# Mutations in a minibinder against ribosomal protein bL9

The target is the bacterial large ribosomal subunit protein bL9.

Target sequence: MKVVLRSDVEGVGYKGDIVDISDGFAQNRLIPQGLAFKATPGAEREAERMRNSRELKAAEERSVAEEMAARLTEKSITISMNAGEGGKLFGSVTTSDIATALETQANVTLNRKDLQLSETIKEVGSYEVMARPHPDVEFSVAIEVVADSE

Starting binder: GESREERVRRLYRDRRRVLQLLAEYLETGDKRLEKEMLRILEKYGVPDDLESALRKIFTQKDPEVRAAYIRIFIRQLQEFVSRRAERIRREHQ

Co-folded model of the target and the binder:
């Protein structure tokens, strides 16, 4: 019997998958538990459209993330901060500062949650900050922190 | 000249365009989109297996078989693009 899964079912498939399983398993276990419903021809066509759309969306998301990495290859962004003697900043560089600089200077839109600072940036200098906009795409962002010109 | 980074960026934009054209085909059924997708990919040299998977998407009448070839095409496209990007970066060391 072909069924459409309403939920991820371990060993069977993911939500929205059409699977061919034994009639007993479907009618006595998955359907009564609300985990699947019988696949009609109309429901099967809709499920395949949803599956294709999901696969393409996942591929596009990865492609967008890889385009971000390619835009930043061999580039650095500059963050200008007030600094005192010895190049110590009066504040610190945040992930929000980095995300803003990426958008304004490199036309890369990254959420600050996708940036990882291993340490607090409190001095002028050159830094590399890790970005992971997608589970399969990770790259470093080169950052130049400079003192403001007065 | 176009730098290595510019060539890689263009490669990635072209992949995104190919994925967008495939999405448009699945929504509209417009079979003419196959030619445009092939035209884009031919800039980089189309592997036989990638071209075959694409052709199967546009010729299969069974929705389940077509969905399988969509998954195959997406995987092969990603592998091809990754290898080509690596080759571009290595050509002018």
């Amino acid at each position: 019997m072909k069924v459409v899964l309403r939920s991820d079912v371990e060993g069977v498939g993911y939500k929205g998958d059409i699977v061919d399983i034994s009639d007993g398993f479907a009618q006595n276990r998955l359907i009564p538990q609300g985990l699947a419903f019988k696949a009609t021809p109309g429901a099967e066509r809709e499920a395949e459209r949803m599956r294709n759309s999901r696969e393409l969306k996942a591929a596009e998301e990865r492609s967008v993330a890889e385009e971000m990495a390619a835009r930043l290859t061999e580039k650095s962004i500059t963050i200008s901060m007030n600094a005192g003697e010895g190049g110590k900043l009066f504040g610190s560089v945040t992930t929000s500062d980095i995300a803003t600089a990426l958008e304004t200077q490199a036309n890369v839109t990254l959420n600050r949650k996708d940036l990882q600072l291993s340490e607090t940036i409190k001095e002028v200098g050159s830094y590399e900050v890790m970005a992971r906009p997608h589970p399969d795409v990770e790259f470093s962002v080169a950052i130049e922190v400079v003192a403001d010109s007065e | 000249g176009e730098s290595r980074e510019e060539r890689v960026r263009r490669l990635y934009r072209d992949r995104r365009r190919v994925l967008q054209l495939l999405a448009e085909y699945l929504e509209t059924g417009d079979k003419r989109l196959e030619k445009e997708m092939l035209r884009i990919l031919e800039k980089y040299g189309v592997p036989d297996d990638l071209e075959s998977a694409l052709r199967k998407i546009f010729t299969q009448k069974d929705p389940e078989v077509r969905a399988a070839y969509i998954r195959i095409f997406i995987r092969q496209l990603q592998e091809f693009v990754s290898r080509r990007a690596e080759r571009i970066r290595r050509e002018h060391q």

All structures and effects on binding described here are computed rather than measured.

## Glu5 to Asp, Leu19 to Arg and Arg89 to Phe

In binder helix 1, Glu5 rests against target Thr73, and Leu19 against target Ala59 and Glu60; Arg89, in helix 4, grazes Thr73. With Asp, Arg and Phe in their places, the mutant is predicted to bind far worse, so the starting design remains the incumbent. No reliable binding arrangement emerges. Burying a charge at position 19 may be responsible, but the mutations cannot be separated.

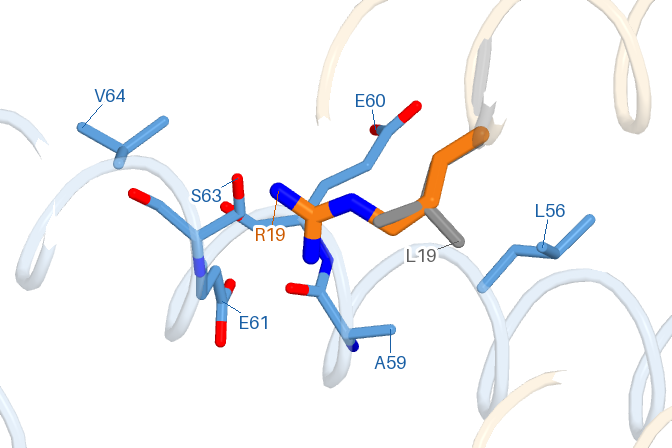
Leu19 (gray) to Arg (orange) near target Ala59 and Glu60 (blue), with the mutant overlaid on the earlier pose. The close-ups each come from a single predicted structure, whose polar contacts are dashed; the text goes by what most predictions agree on, which may be fewer bonds.

## Gln78 to Phe

Binder Gln78, in helix 4, touches target Arg62 and hydrogen-bonds to target Glu66. Phenylalanine here gives a far better predicted binder, which becomes the incumbent. The ring lies across target Ala59, Arg62 and Ser63, and covering their nonpolar parts probably outweighs the lost hydrogen bond.

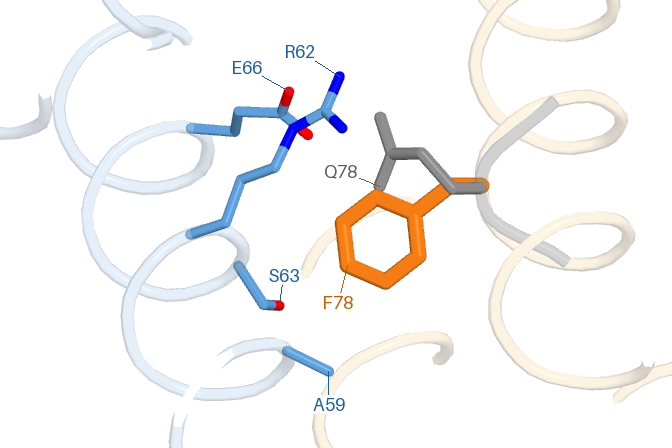
Gln78 to Phe, with target Ala59, Arg62, Ser63 and Glu66.

## Leu22 to Met

Methionine replaces Leu22, which contacts target Leu56 from binder helix 1. Predicted binding is essentially unchanged, and the incumbent stays. Met22 meets the same leucine, suggesting that either hydrophobic side chain serves.

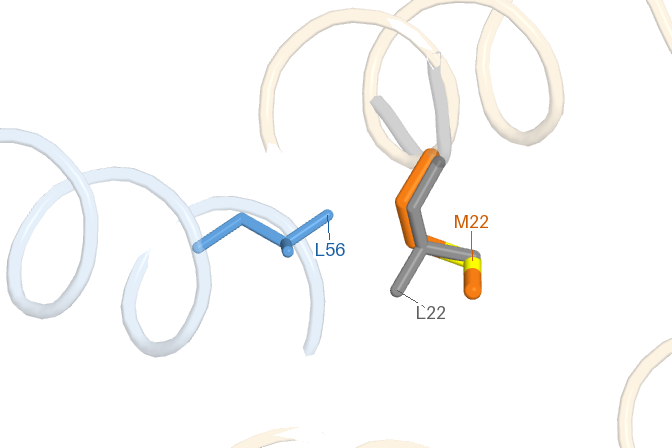
Leu22 to Met, beside target Leu56.

## Glu5 to Asp, Tyr12 to Arg and Glu64 to Asp

Tyr12, in binder helix 1, spans target Glu66, Glu67 and Ala70. Binder Glu5 touches target Thr73, while Glu64, in helix 4, only brushes target Glu48. Mutating all three yields a much poorer predicted binder, which is dropped. Binder Asp64 gains a salt bridge to target Arg51, but Arg12 retains only Ala70, Asp5 leaves Thr73, and binder Arg9 loses its hydrogen bonds to the target backbone. Losing the broad aromatic contact plausibly contributes.

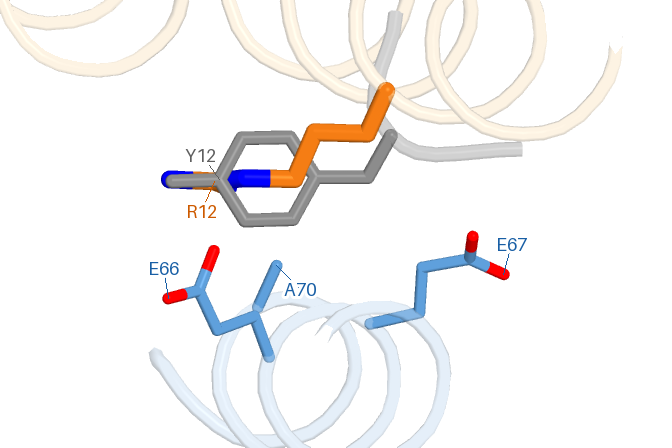
Tyr12 to Arg, with target Glu66, Glu67 and Ala70.

## Leu26 to Phe

Leu26, another helix 1 contact for target Leu56, becomes phenylalanine. The mutant is predicted to bind about as well as the incumbent and is not kept. The ring also reaches target Asn52, but binder Arg9 and Arg16 lose contacts, perhaps cancelling the gain.

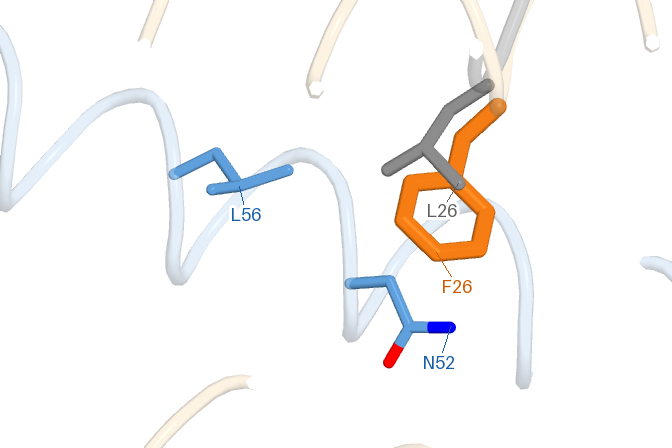
Leu26 to Phe, with target Asn52 and Leu56.

## Arg16 to Trp

From binder helix 1, Arg16 lies along target Val64 and forms a salt bridge with target Glu67. With tryptophan there, the design is predicted to bind far worse, so arginine stays. The complex can no longer be modelled with confidence. A rigid, bulky indole probably fits badly where a flexible polar chain lay.

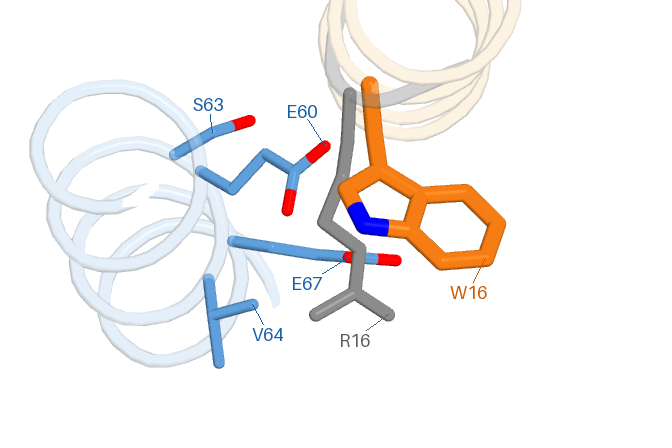
Arg16 to Trp, with target Glu60, Ser63, Val64 and Glu67.

## Pro63 to Ser

Serine replaces Pro63, which touches target Glu48 from binder helix 4. The result is a comparable predicted binder, leaving the incumbent in place. Serine keeps the contact, which apparently does not need the proline ring.

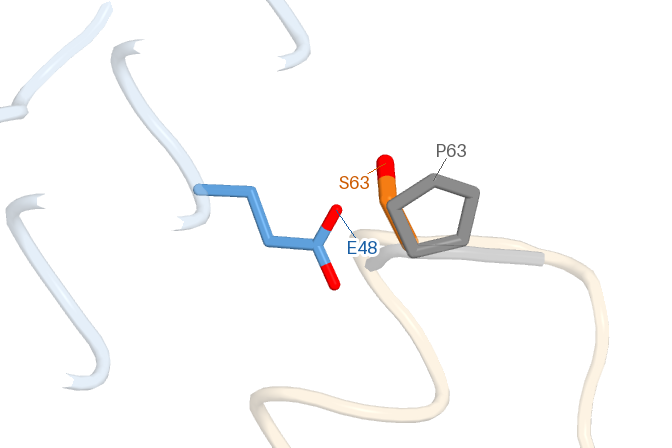
Pro63 to Ser, beside target Glu48.

## Glu27 to Lys, Ile72 to Tyr and Phe78 to Ala

Binder Glu27 (helix 1) and Ile72 (helix 4) have no consistent target partner, whereas Phe78 covers the patch around target Arg62. The triple mutant is predicted to bind much worse and is discarded. Its placement on the target is uncertain. Removing the ring is a likely cause, although the other mutations could disturb the binder's fold.

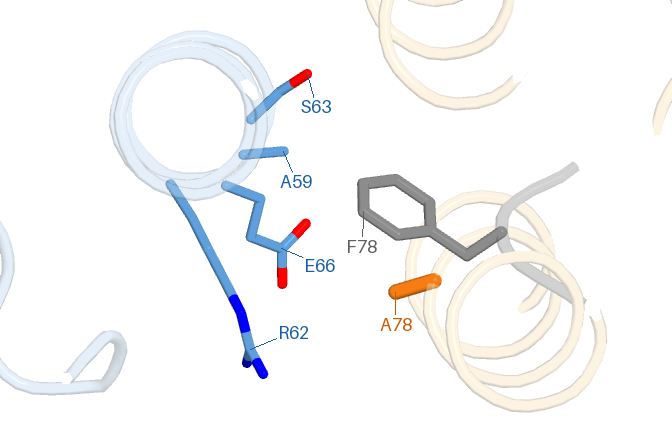
Phe78 to Ala, with target Ala59, Arg62, Ser63 and Glu66.

## Leu26 to Phe, Ile70 to Leu and Phe78 to Ala

Here the same truncation of Phe78 accompanies mutations at binder Leu26, beside target Leu56, and Ile70 of helix 4, beside target Asn52. This is a poorer predicted binder, and the incumbent stands. Phe26 and Leu70 each touch both Asn52 and Leu56, but Ala78 makes no lasting contact. The added packing seems unable to replace the ring at position 78.

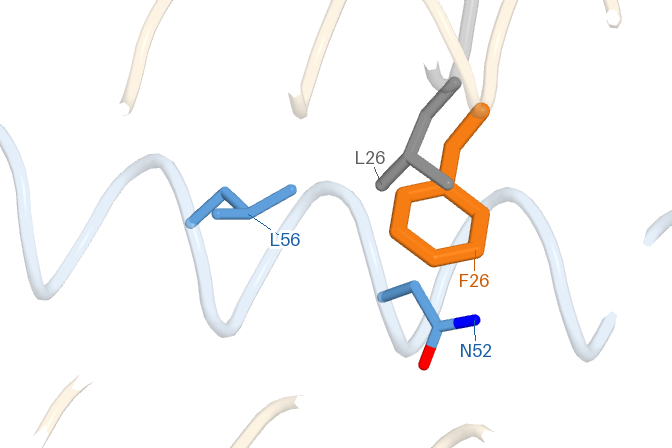
Leu26 to Phe, near target Asn52 and Leu56.

## Glu5 to Tyr, Arg16 to His and Ala67 to Leu

Binder Glu5 sits by target Thr73 and Glu74, Arg16 pairs with target Glu67, and Ala67, in helix 4, skims target Glu48 and Asn52. Replacing them makes little difference to predicted binding, and the mutant is not adopted. Tyr5 touches Thr73 and Glu74, Leu67 reaches target Arg51, and His16 contacts target Glu60 and hydrogen-bonds to target Ser63. The salt bridge at position 16 thus appears replaceable, at least in this combination.

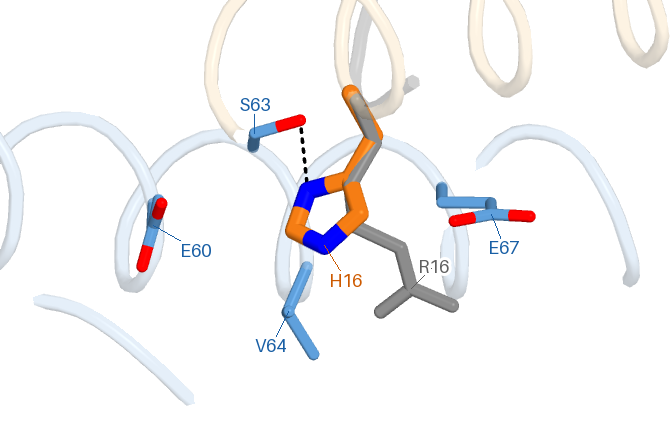
Arg16 to His, with target Glu60, Ser63, Val64 and Glu67.

## Arg15 to Gln, Ala67 to His and Arg84 to Lys

Arg15, in binder helix 1, touches target Ser63 and forms a salt bridge with target Glu66. In helix 4, Ala67 scarcely reaches the target and Arg84 has no regular partner. The mutant is predicted to bind better and becomes the incumbent. Gln15 hydrogen-bonds to Ser63, while His67 lies against target Arg51 and hydrogen-bonds to target Glu55. These polar contacts are likelier contributors than Lys84, which remains unengaged, but none is tested alone.

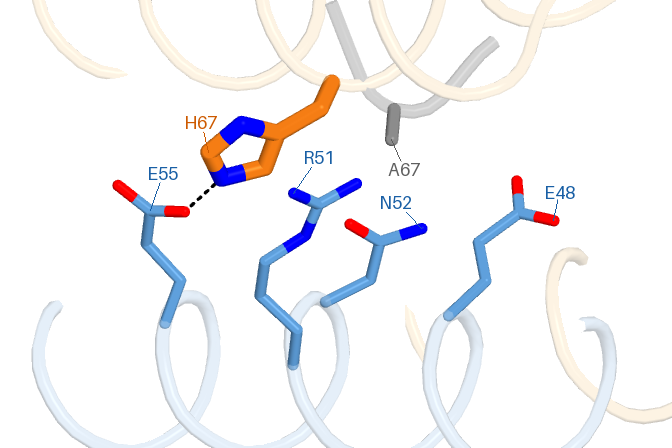
Ala67 to His, with target Glu48, Arg51, Asn52 and Glu55.

## Leu22 to Lys, Glu64 to Lys and Arg89 to Tyr

In the incumbent, Leu22 touches target Leu56, Glu64 pairs with target Arg51, and Arg89 rests on target Thr73. Their replacement produces a far poorer predicted binder, which is set aside. No dependable pose is found. Both lysines are suspect: one would put charge against a leucine, and the other would face a like charge.

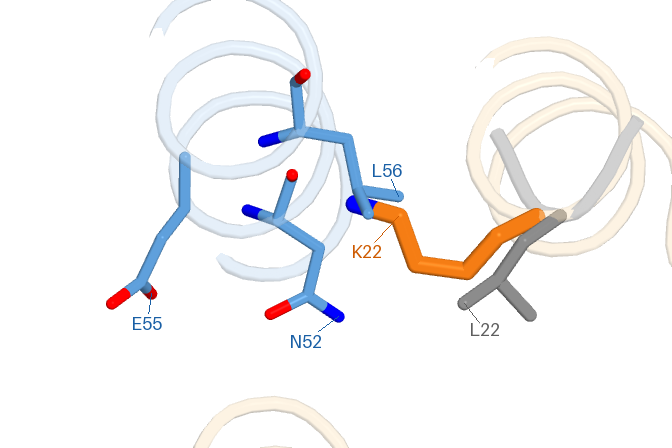
Leu22 to Lys near target Asn52, Glu55 and Leu56, with the mutant overlaid on the earlier pose.

## Leu22 to Val, Glu27 to His and Arg66 to Tyr

Binder Leu22 contacts target Leu56, Glu27 grazes target Arg49 and Ser53, and Arg66, in helix 4, forms a salt bridge with target Glu48. Predicted binding is much worse with these mutations, so none is retained. The binder docks differently, with Val22 and Tyr66 disengaged and His27 just reaching target Glu74. Losing a hydrophobic contact and a charge pair together may explain the shift.

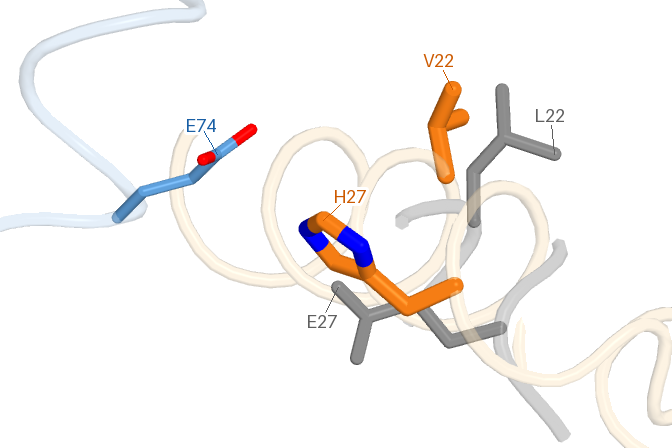
Glu27 to His and Leu22 to Val, with target Glu74 and the earlier binder overlaid on the new pose.

## Leu22 to Tyr, Ile74 to Tyr and Phe78 to Asp

Binder Leu22 and Ile74 (helix 4) share target Leu56, while Ile74 and Phe78 share target Ala59. With two tyrosines and an aspartate, the mutant is predicted to bind far worse, and the incumbent holds. No convincing complex is predicted. The tyrosines may crowd the interface, and Asp78 would exchange the ring for a negative charge near target Glu66.

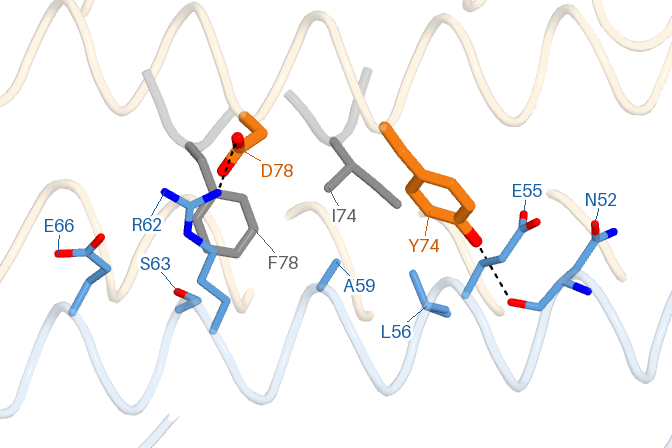
Phe78 to Asp and Ile74 to Tyr, with target Leu56, Ala59, Arg62 and Glu66.

## Leu22 to Met, Ser82 to Arg and Arg89 to Asn

Binder Leu22 touches target Leu56 and Arg89 touches target Thr73, while Ser82, in helix 4, has no stable contact. Together, the mutations give a better predicted binder, the new incumbent. Met22 keeps Leu56, Arg82 forms a salt bridge with target Glu66 despite nearby target Arg62, and Asn89 hydrogen-bonds to the backbone of target Ala70. Since Met22 alone is neutral in an earlier design, the gain probably comes from one or both new polar contacts.

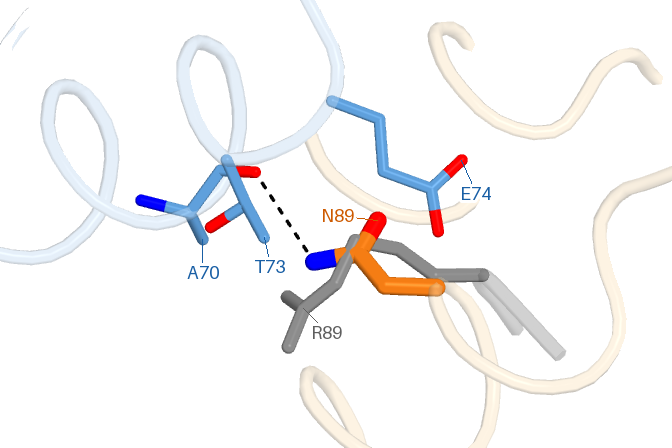
Arg89 to Asn, with target Ala70, Thr73 and Glu74.

## Arg71 to Tyr

Tyrosine replaces the binder's Arg71, a helix 4 residue that forms a salt bridge with target Glu55. The mutant is predicted to bind about equally well, and arginine is kept. Tyr71 makes no persistent contact, so the contacts do not explain why the loss is tolerated.

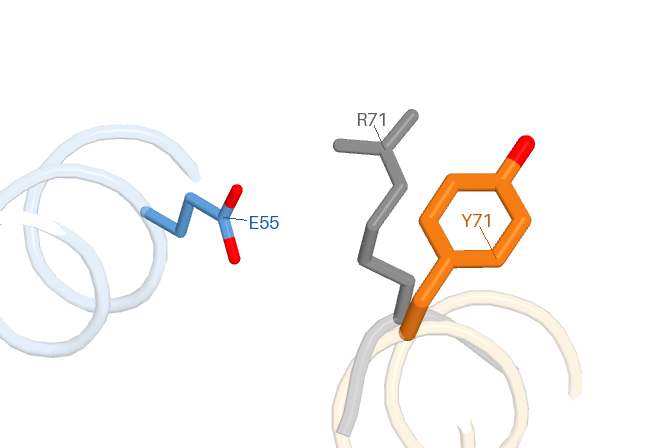
Binder Arg71 to Tyr, beside target Glu55.

## The resulting design and what bL9 favors

The best design overall is a far better predicted binder than the start and has a confidently modelled interface. It carries Arg15 to Gln, Leu22 to Met, Ala67 to His, Gln78 to Phe, Ser82 to Arg, Arg84 to Lys and Arg89 to Asn.

Final binder: GESREERVRRLYRDQRRVLQLMAEYLETGDKRLEKEMLRILEKYGVPDDLESALRKIFTQKDPEVRHAYIRIFIRQLFEFVRRKAERINREHQ

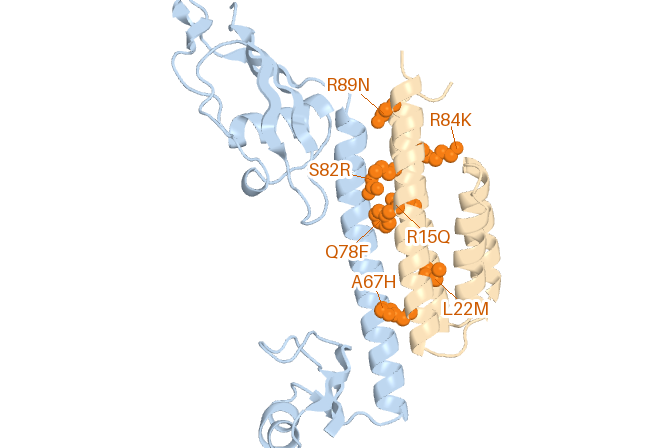
The final complex, with the target pale blue, the binder pale orange and side chains that differ from the start as orange spheres.

The predictions favor a hydrophobic center, supplied by binder helices 1 and 4, over target Leu56, Ala59 and Arg62. Phenylalanine at position 78 has the clearest support, as the only improvement isolated by a single mutation. Binder Leu19, Ile74 and leucine or methionine at 22 complete this center, while Tyr12 covers target Glu66, Glu67 and Ala70. Their importance is inferred from contacts and combined mutations.

Around this center, the favored designs match the target's polar groups: binder Gln15 with Ser63, Arg16 with Glu67, Glu64 with Arg51, Arg66 with Glu48, His67 with Glu55, Arg82 with Glu66, and Asn89 with the Ala70 backbone. Binder positions 26, 63 and 71 tolerate the single replacements tried. The predictions argue against tryptophan at 16 and, less directly, against losing the rings at 12 and 78, shrinking or crowding the central side chains, or placing charge at 19, 22 or 78.